User: The target is a bacterial DUF3303 domain-containing protein.

Target sequence: MDKETQMLTIFFRHDQSKSLDEIQAHLRANGFWRDFPPEGMEIVSWVVMMGIGHVVTLRLPQSRLRELNMIVEKKAWKAFTTEFYPTYDFLPHYQQFHAEAAARD

Starting minibinder: SLYEEVYEEAMREYLSDPKNWPGPLTDEELEVLEEIDDPEELIDKALSKDEPSYNLAEIAANAMNEARRRAEEARRRAEEQ

Structure prediction before any mutation:
């Protein structure tokens, strides 16, 4: 039985007042690299936006968003500030719009 | 925890203030906001496959991020004591 999933994008913003060594020390102490993302969630993409920080898109069961929120608070503590953005895949919509524009011409 | 308590309070305050809503909402969107005060549940409802509401998803995302910011600040201040 398929469970409903959603995509979520998390911004892990670099605190300019901290060195990279400091940030890694906090991530290590918190267990970030071991525990994030929780088992059962998929990493759709993980990039670094230079000047900003890490941008990670996950796919997860809709029912586990609160769990993820609490884990990120714990694991990114003092290393990053974080923001959550519900995400949807726009590529199919772009393809439809693009095809319609070409046909109209 | 202090984080969770502040998060939940901030979330309710944000969602209940019409100044935080993008533009006019439909009657259906208003009914959902009156029923749901949890942003995770609101996101789930807002992004349902049959009738997604991007206005509600935007409100929920903004509420969640403001609540996270306030809760994080509260925890940081508590640890500085």
């Amino acid at each position: 039985m398929d469970k409903e999933t959603q995509m979520l994008t998390i911004f892990f913003r670099h605190d300019q007042s901290k060195s990279l060594d400091e940030i890694q020390a906090h991530l290590r102490a918190n267990g970030f690299w071991r525990d994030f993302p929780p088992e059962g969630m998929e990493i759709v993409s993980w990039v670094v936006m230079m000047g900003i920080g890490h941008v990670v898109t996950l796919r997860l069961p809709q029912s586990r968003l609160r769990e993820l929120n609490m884990i990120v608070e714990k694991k990114a503590w003092k290393a990053f500030t974080t923001e959550f953005y519900p995400t949807y895949d726009f590529l199919p919509h772009y393809q439809q719009f693009h095809a319609e524009a070409a046909a109209r011409d | 925890s202090l984080y969770e308590e502040v998060y939940e309070e901030a979330m309710r305050e944000y969602l209940s203030d019409p100044k935080n809503w993008p533009g006019p909402l439909t009657d259906e969107e208003l009914e959902v906001l009156e029923e749901i005060d949890d942003p995770e549940e609101l996101i789930d409802k807002a992004l349902s496959k049959d009738e997604p509401s991007y206005n509600l998803a935007e409100i929920a995302a903004n509420a969640m991020n403001e609540a996270r910011r306030r809760a994080e600040e509260a925890r940081r201040r508590a640890e500085e004591q």

Reply: The binding outcomes here are computed from the interfaces of predicted structures, and nothing is measured.

User: What do p.Glu66Arg and p.Glu72Arg do to the binder?

Reply: Predicted affinity rises, and this mutant becomes the incumbent. Both substitutions are in helix 4. Arg72 still rests against target Trp77 and adds a salt bridge to target Glu73, while binder position 66 makes no stable contact before or after. The new charge pair is the likelier cause, though neither substitution is tested alone.

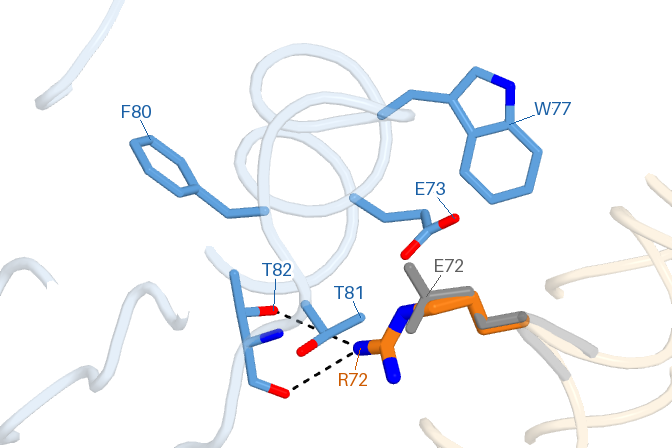
The p.Glu72Arg substitution near target Glu73 and Trp77, with the old side chain gray, the new one orange and target residues blue. Each close-up shows one of several predicted models, with close polar atoms joined by dashes; the discussion ignores those that don't recur across predictions.

User: What about p.Tyr3Met with p.Tyr7Phe?

Reply: The predicted effect is negative, so the incumbent stays. In helix 1, Tyr3 hydrogen-bonds to target Asn69 and lies against Met70 and Glu73, while Tyr7 leans on target Arg66. Met3 only grazes target Glu73, and Phe7 only grazes Asn69. This partly polar patch seems to suit a ring bearing a hydroxyl.

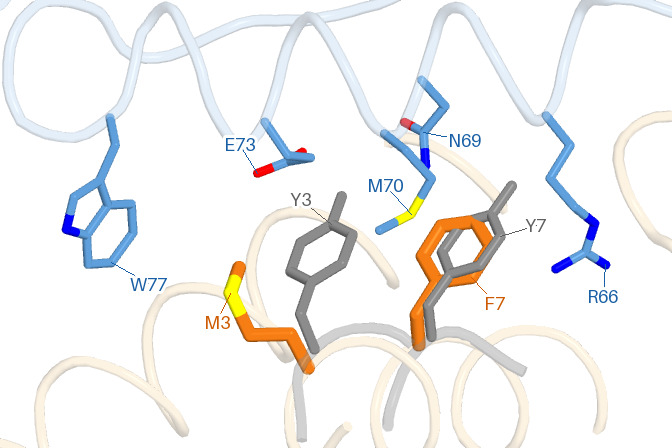
The p.Tyr3Met and p.Tyr7Phe substitutions near target Arg66, Asn69, Met70 and Glu73.

User: And p.Asp38Ser with p.Arg75Pro?

Reply: Predicted affinity falls sharply, and both are discarded. The incumbent's loop residue Asp38 pairs with target Arg66, and its Arg75 meets target Glu73 and Trp77. The mutant cannot be placed reliably on the target. It removes both charges, and proline probably distorts helix 4.

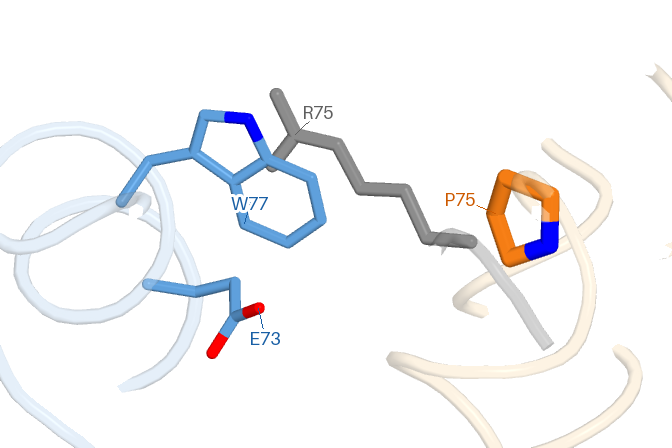
The p.Arg75Pro substitution beside target Glu73 and Trp77.

User: How do p.Ile43Val, p.Asp44Ala and p.Arg75Glu fare?

Reply: The predicted effect is positive, and all three carry forward. In helix 3, Val43 keeps the contact with target Pro86 and adds Leu65. Ala44 still touches target Gln62, without the aspartate's hydrogen bond. Glu75 gives up the salt bridge to target Glu73 but stays on Trp77, where binder Arg76 joins it. Smaller nonpolar side chains may seat helix 3 better, but the contributions cannot be separated.

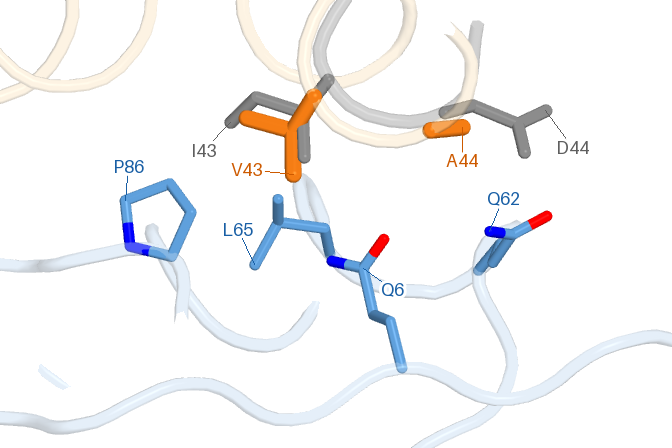
The p.Ile43Val and p.Asp44Ala substitutions near target Gln62, Leu65 and Pro86.

User: What happens with p.Arg68Pro and p.Arg76Asn?

Reply: There is a large fall in predicted affinity, and the incumbent holds. Binder Arg68 hydrogen-bonds to target Asn69 and Thr82, pairs with Glu73 and lies against Phe84, while binder Arg76 touches target Trp77. No dependable complex emerges for the mutant, plausibly because proline both removes the Arg68 network and disrupts helix 4.

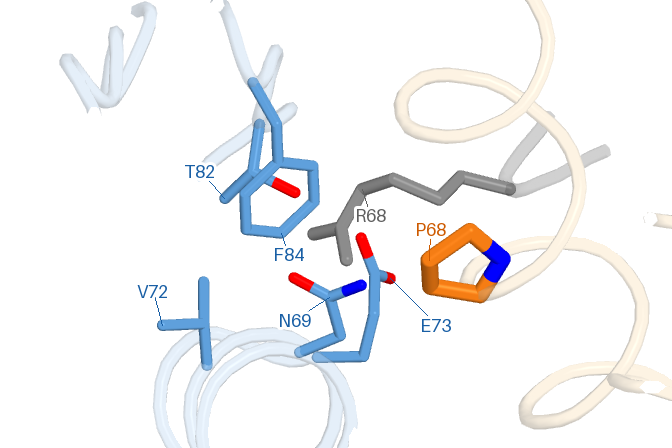
The p.Arg68Pro substitution among target Asn69, Glu73, Thr82 and Phe84.

User: What of p.Tyr3Asp, p.Glu8Val and p.Ala61Val?

Reply: The predicted effect is strongly negative, so none is kept. In the incumbent, Tyr3 covers target Met70 and Glu73, Glu8 pairs with target Arg66, and Ala61 in helix 4 meets target Pro86. The mutant's placement is uncertain. Asp3 could repel target Glu73, Val8 cannot form a salt bridge, and Val61 may crowd a close fit.

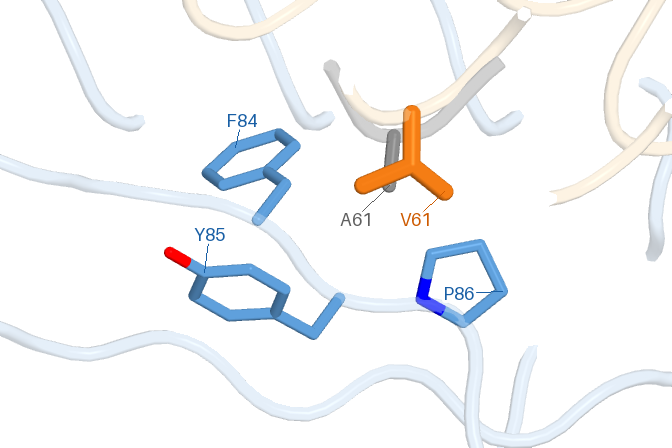
The p.Ala61Val substitution beside target Phe84, Tyr85 and Pro86.

User: And p.Asn65Asp, p.Arg68Val and p.Glu79Asn?

Reply: Predicted affinity falls steeply, leaving the incumbent in place. Along helix 4, Asn65 touches target Glu83 and hydrogen-bonds to the Phe84 backbone, while Glu79 engages target Trp77 and Lys78. The mutant has no trustworthy docked arrangement. Asp65 may repel target Glu83, valine cannot supply Arg68's polar bonds, and Asn79 lacks the charge to pair with lysine.

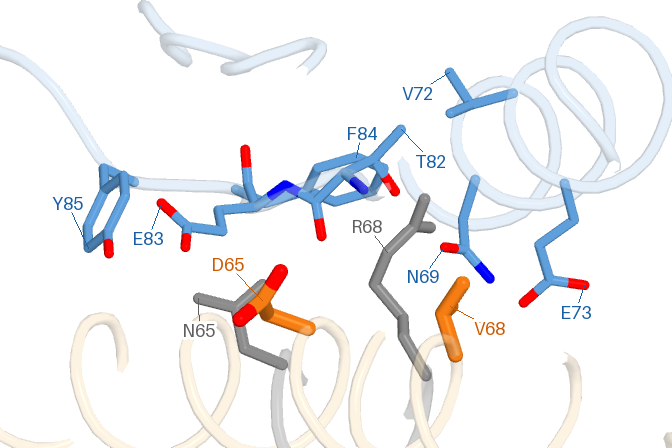
The p.Arg68Val and p.Asn65Asp substitutions near target Asn69, Glu73, Glu83 and Phe84.

User: How about p.Glu4Pro with p.Glu8Arg?

Reply: This pair has a strongly negative predicted effect and is dropped. Binder position 4 loses its light touch on target Met70, position 8 loses its salt bridge to target Arg66, and Tyr7 lets go of target Arg66 and Asn69. Repulsion between the arginines, proline in helix 1, or both may be responsible.

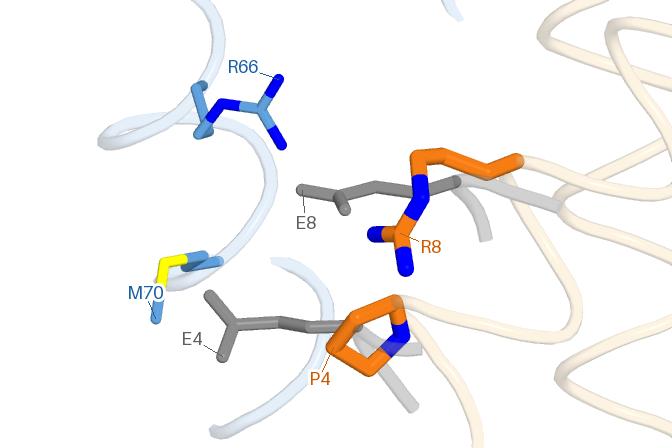
The p.Glu8Arg and p.Glu4Pro substitutions with target Arg66 and Met70.

User: What does p.Lys49Gly do?

Reply: Predicted affinity rises, giving a new incumbent. Neither residue at this loop position holds a contact with the target, but nearby binder Pro52 now meets target Tyr88, while binder Tyr3 loses a hydrogen bond to target Glu73. Glycine's flexibility may let the loop settle closer.

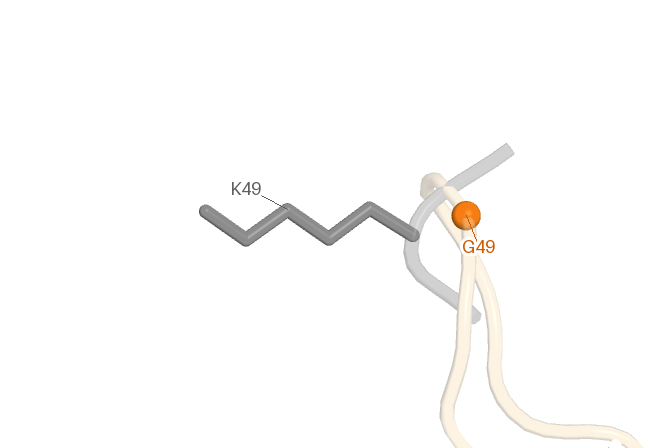
The p.Lys49Gly substitution, with no target residue near enough to draw.

User: And p.Ala57Leu with p.Glu75Arg?

Reply: The predicted effect is large and negative, so neither carries forward. In helix 4, Ala57 brushes target Pro86 and Glu75 rests on target Trp77, whereas the mutant has no clear binding position. Earlier designs accommodate Arg75, which casts suspicion on the bulky leucine or the combination.

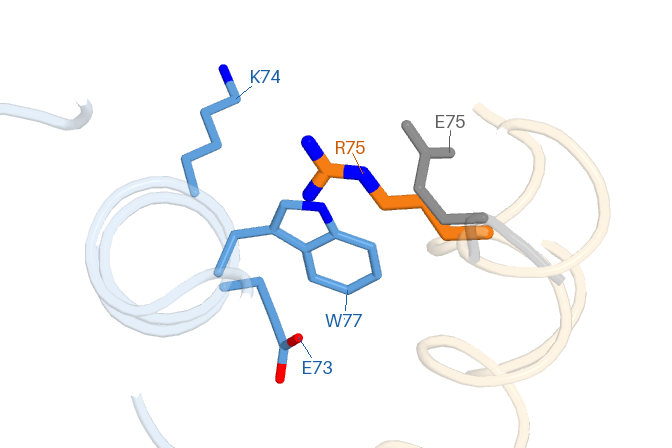
The p.Glu75Arg substitution near target Glu73, Lys74 and Trp77.

User: What if p.Ala57Leu comes with p.Ala44Val?

Reply: Predicted affinity falls, though less severely, and the incumbent remains. Val44 touches target Gln62 as alanine does. Leu57 presses against target Pro86 and Tyr88, but binder Ala61 and Tyr54 lose their respective contacts with those residues. Leucine can therefore fit, apparently at its neighbors' expense, although valine may share the blame.

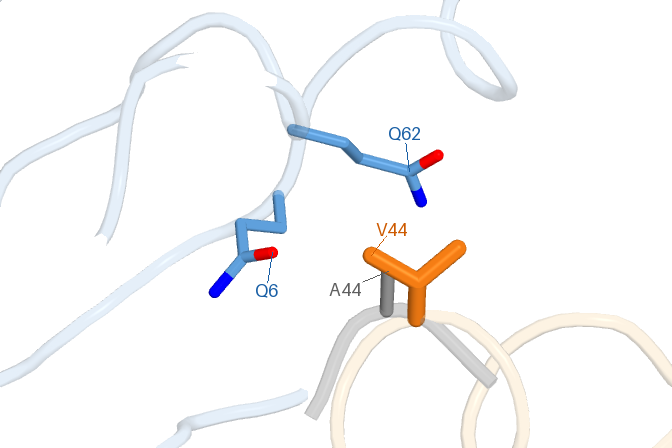
The p.Ala44Val substitution beside target Gln6 and Gln62.

User: How do p.Glu40Ile and p.Asn65Thr fare?

Reply: They are rejected, with a sharp fall in predicted affinity. Glu40 in helix 3 lies against target Leu65, pairs with Arg66 and hydrogen-bonds to Asn69. The mutant yields no reliable complex. Isoleucine cannot make those polar bonds, and threonine may miss the target Phe84 backbone that binder Asn65 reaches.

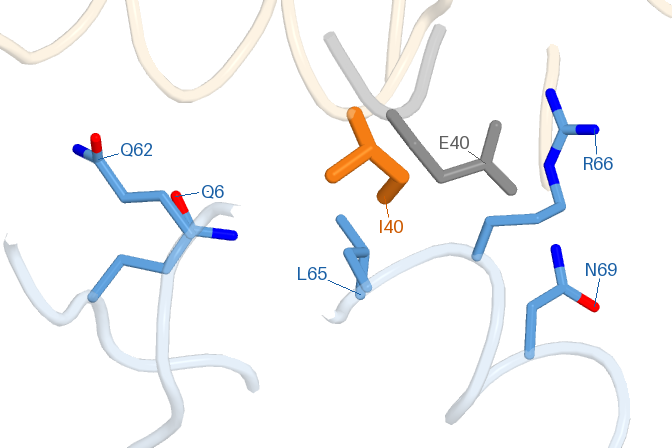
The p.Glu40Ile substitution, overlaid on the earlier design's pose, near target Leu65, Arg66 and Asn69.

User: What about p.Tyr3Lys, p.Glu40Ala and p.Arg68Gly?

Reply: Their predicted effect is strongly negative, and the incumbent stands. Lys3 loses the tyrosine's hold on target Met70 and Glu73, Ala40 retains only target Leu65, and Gly68 merely skims target Glu73. Stripping several well-connected side chains at once probably explains the loss.

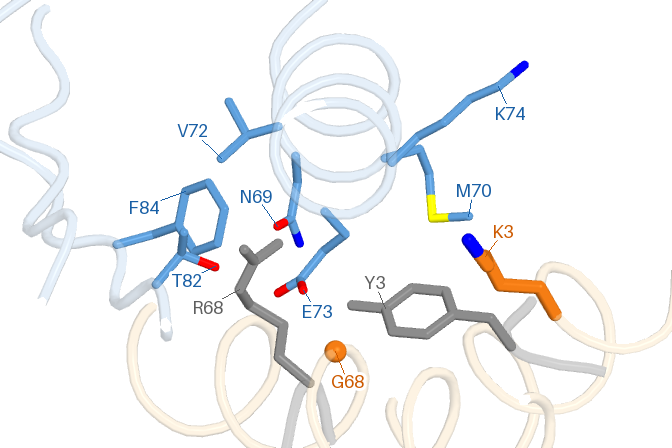
The p.Arg68Gly and p.Tyr3Lys substitutions near target Asn69, Met70, Glu73 and Phe84.

User: And p.Lys19Arg with p.Pro39Ala?

Reply: Predicted affinity rises, and both join the incumbent. Neither loop position 19 nor position 39 in helix 3 has a lasting target contact before or after, so the contacts do not explain the gain.

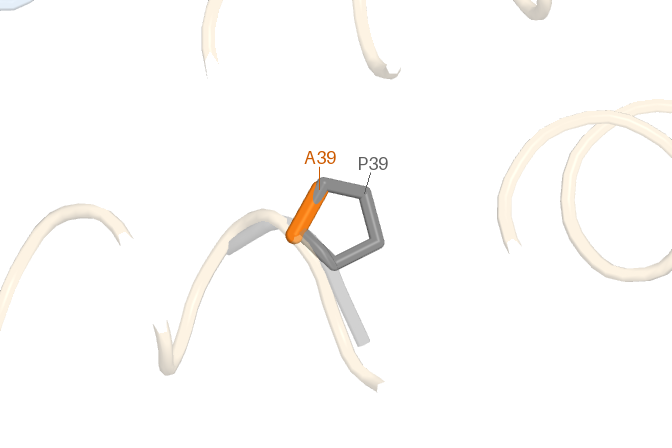
The p.Pro39Ala substitution, with no target residue within drawing range.

User: What does p.Met11Tyr do?

Reply: Its predicted effect is negative, so methionine stays. Met11 in helix 1 lightly touches target Arg66. Tyr11 finds no stable partner, and binder Tyr7 loses its contacts with target Asn69 and Met70. The added ring may displace this neighbor one helical turn away.

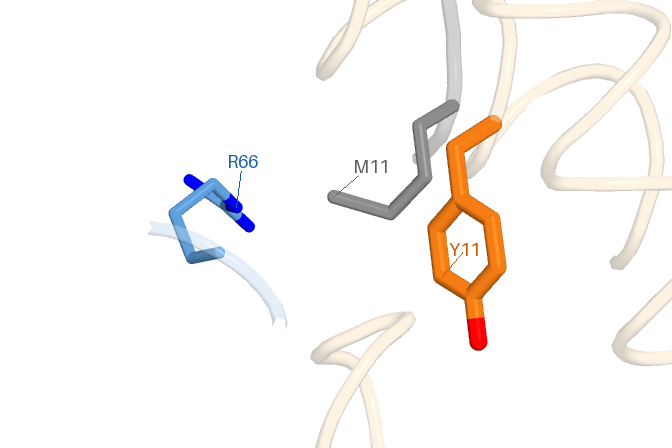
The p.Met11Tyr substitution with target Arg66.

User: And p.Glu4Lys with p.Asn65Asp?

Reply: Predicted affinity falls far below the incumbent's, and neither is kept. Binder Glu4 rests on target Met70, and Asn65 engages target Glu83 and Phe84, but the mutant cannot be positioned with confidence. Aspartate lacks asparagine's hydrogen-bond donor and may repel target Glu83, although Lys4 could also contribute.

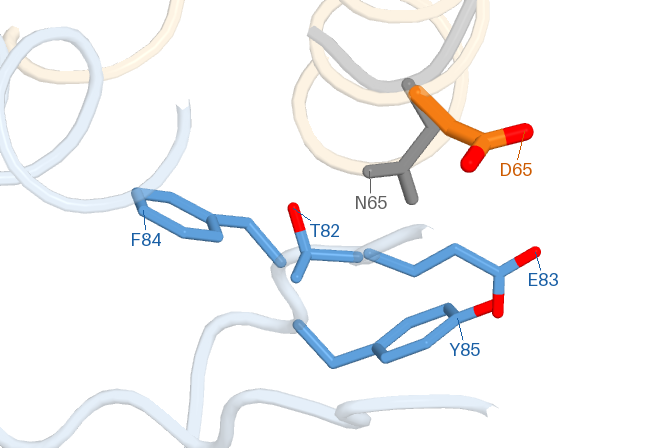
The p.Asn65Asp substitution, overlaid on the earlier design's pose, beside target Glu83 and Phe84.

User: Which design is best overall?

Reply: It carries p.Lys19Arg, p.Pro39Ala, p.Ile43Val, p.Asp44Ala, p.Lys49Gly, p.Glu66Arg, p.Glu72Arg and p.Arg75Glu. Its predicted affinity is far above the starting design's, and its interface is modelled with confidence.

Final sequence: SLYEEVYEEAMREYLSDPRNWPGPLTDEELEVLEEIDDAEELVAKALSGDEPSYNLAEIAANAMNRARRRAREAERRAEEQ

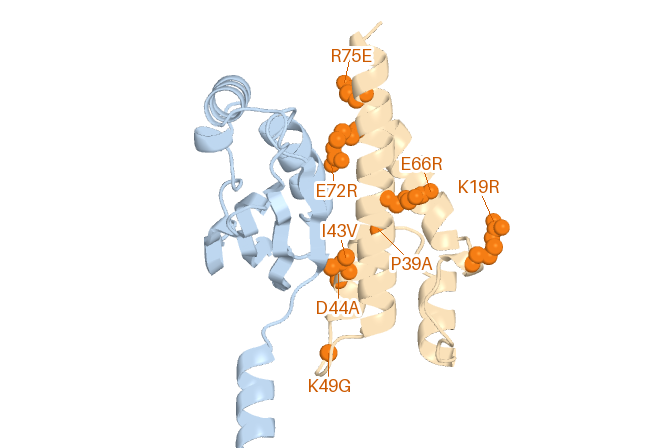
The whole final complex, with the target pale blue, the binder pale orange and side chains that differ from the start as orange spheres.

User: What does this target want from a binder?

Reply: The predictions favor complementary charges: acidic binder residues at 8, 38 and 40 around target Arg66, arginines at 68 and 72 facing target Glu73, and Glu79 beside target Trp77 and Lys78. They also favor binder tyrosines at 3 and 7 around target Met70, and a neutral amide at 65 against the target Phe84 backbone.

Target Pro86 takes nonpolar contacts from binder Val43, Leu47, Ala61 and Met64. Target Tyr88 meets binder Pro52 and Tyr54, perhaps helped by glycine at 49.

The predictions disfavor prolines within the contacting helices, extra bulk at binder positions 11 and 57, removal of binder Glu40 or Arg68, and like charges facing target Arg66 or Glu83. Most of these lessons come from combined substitutions, so each position's share remains an inference.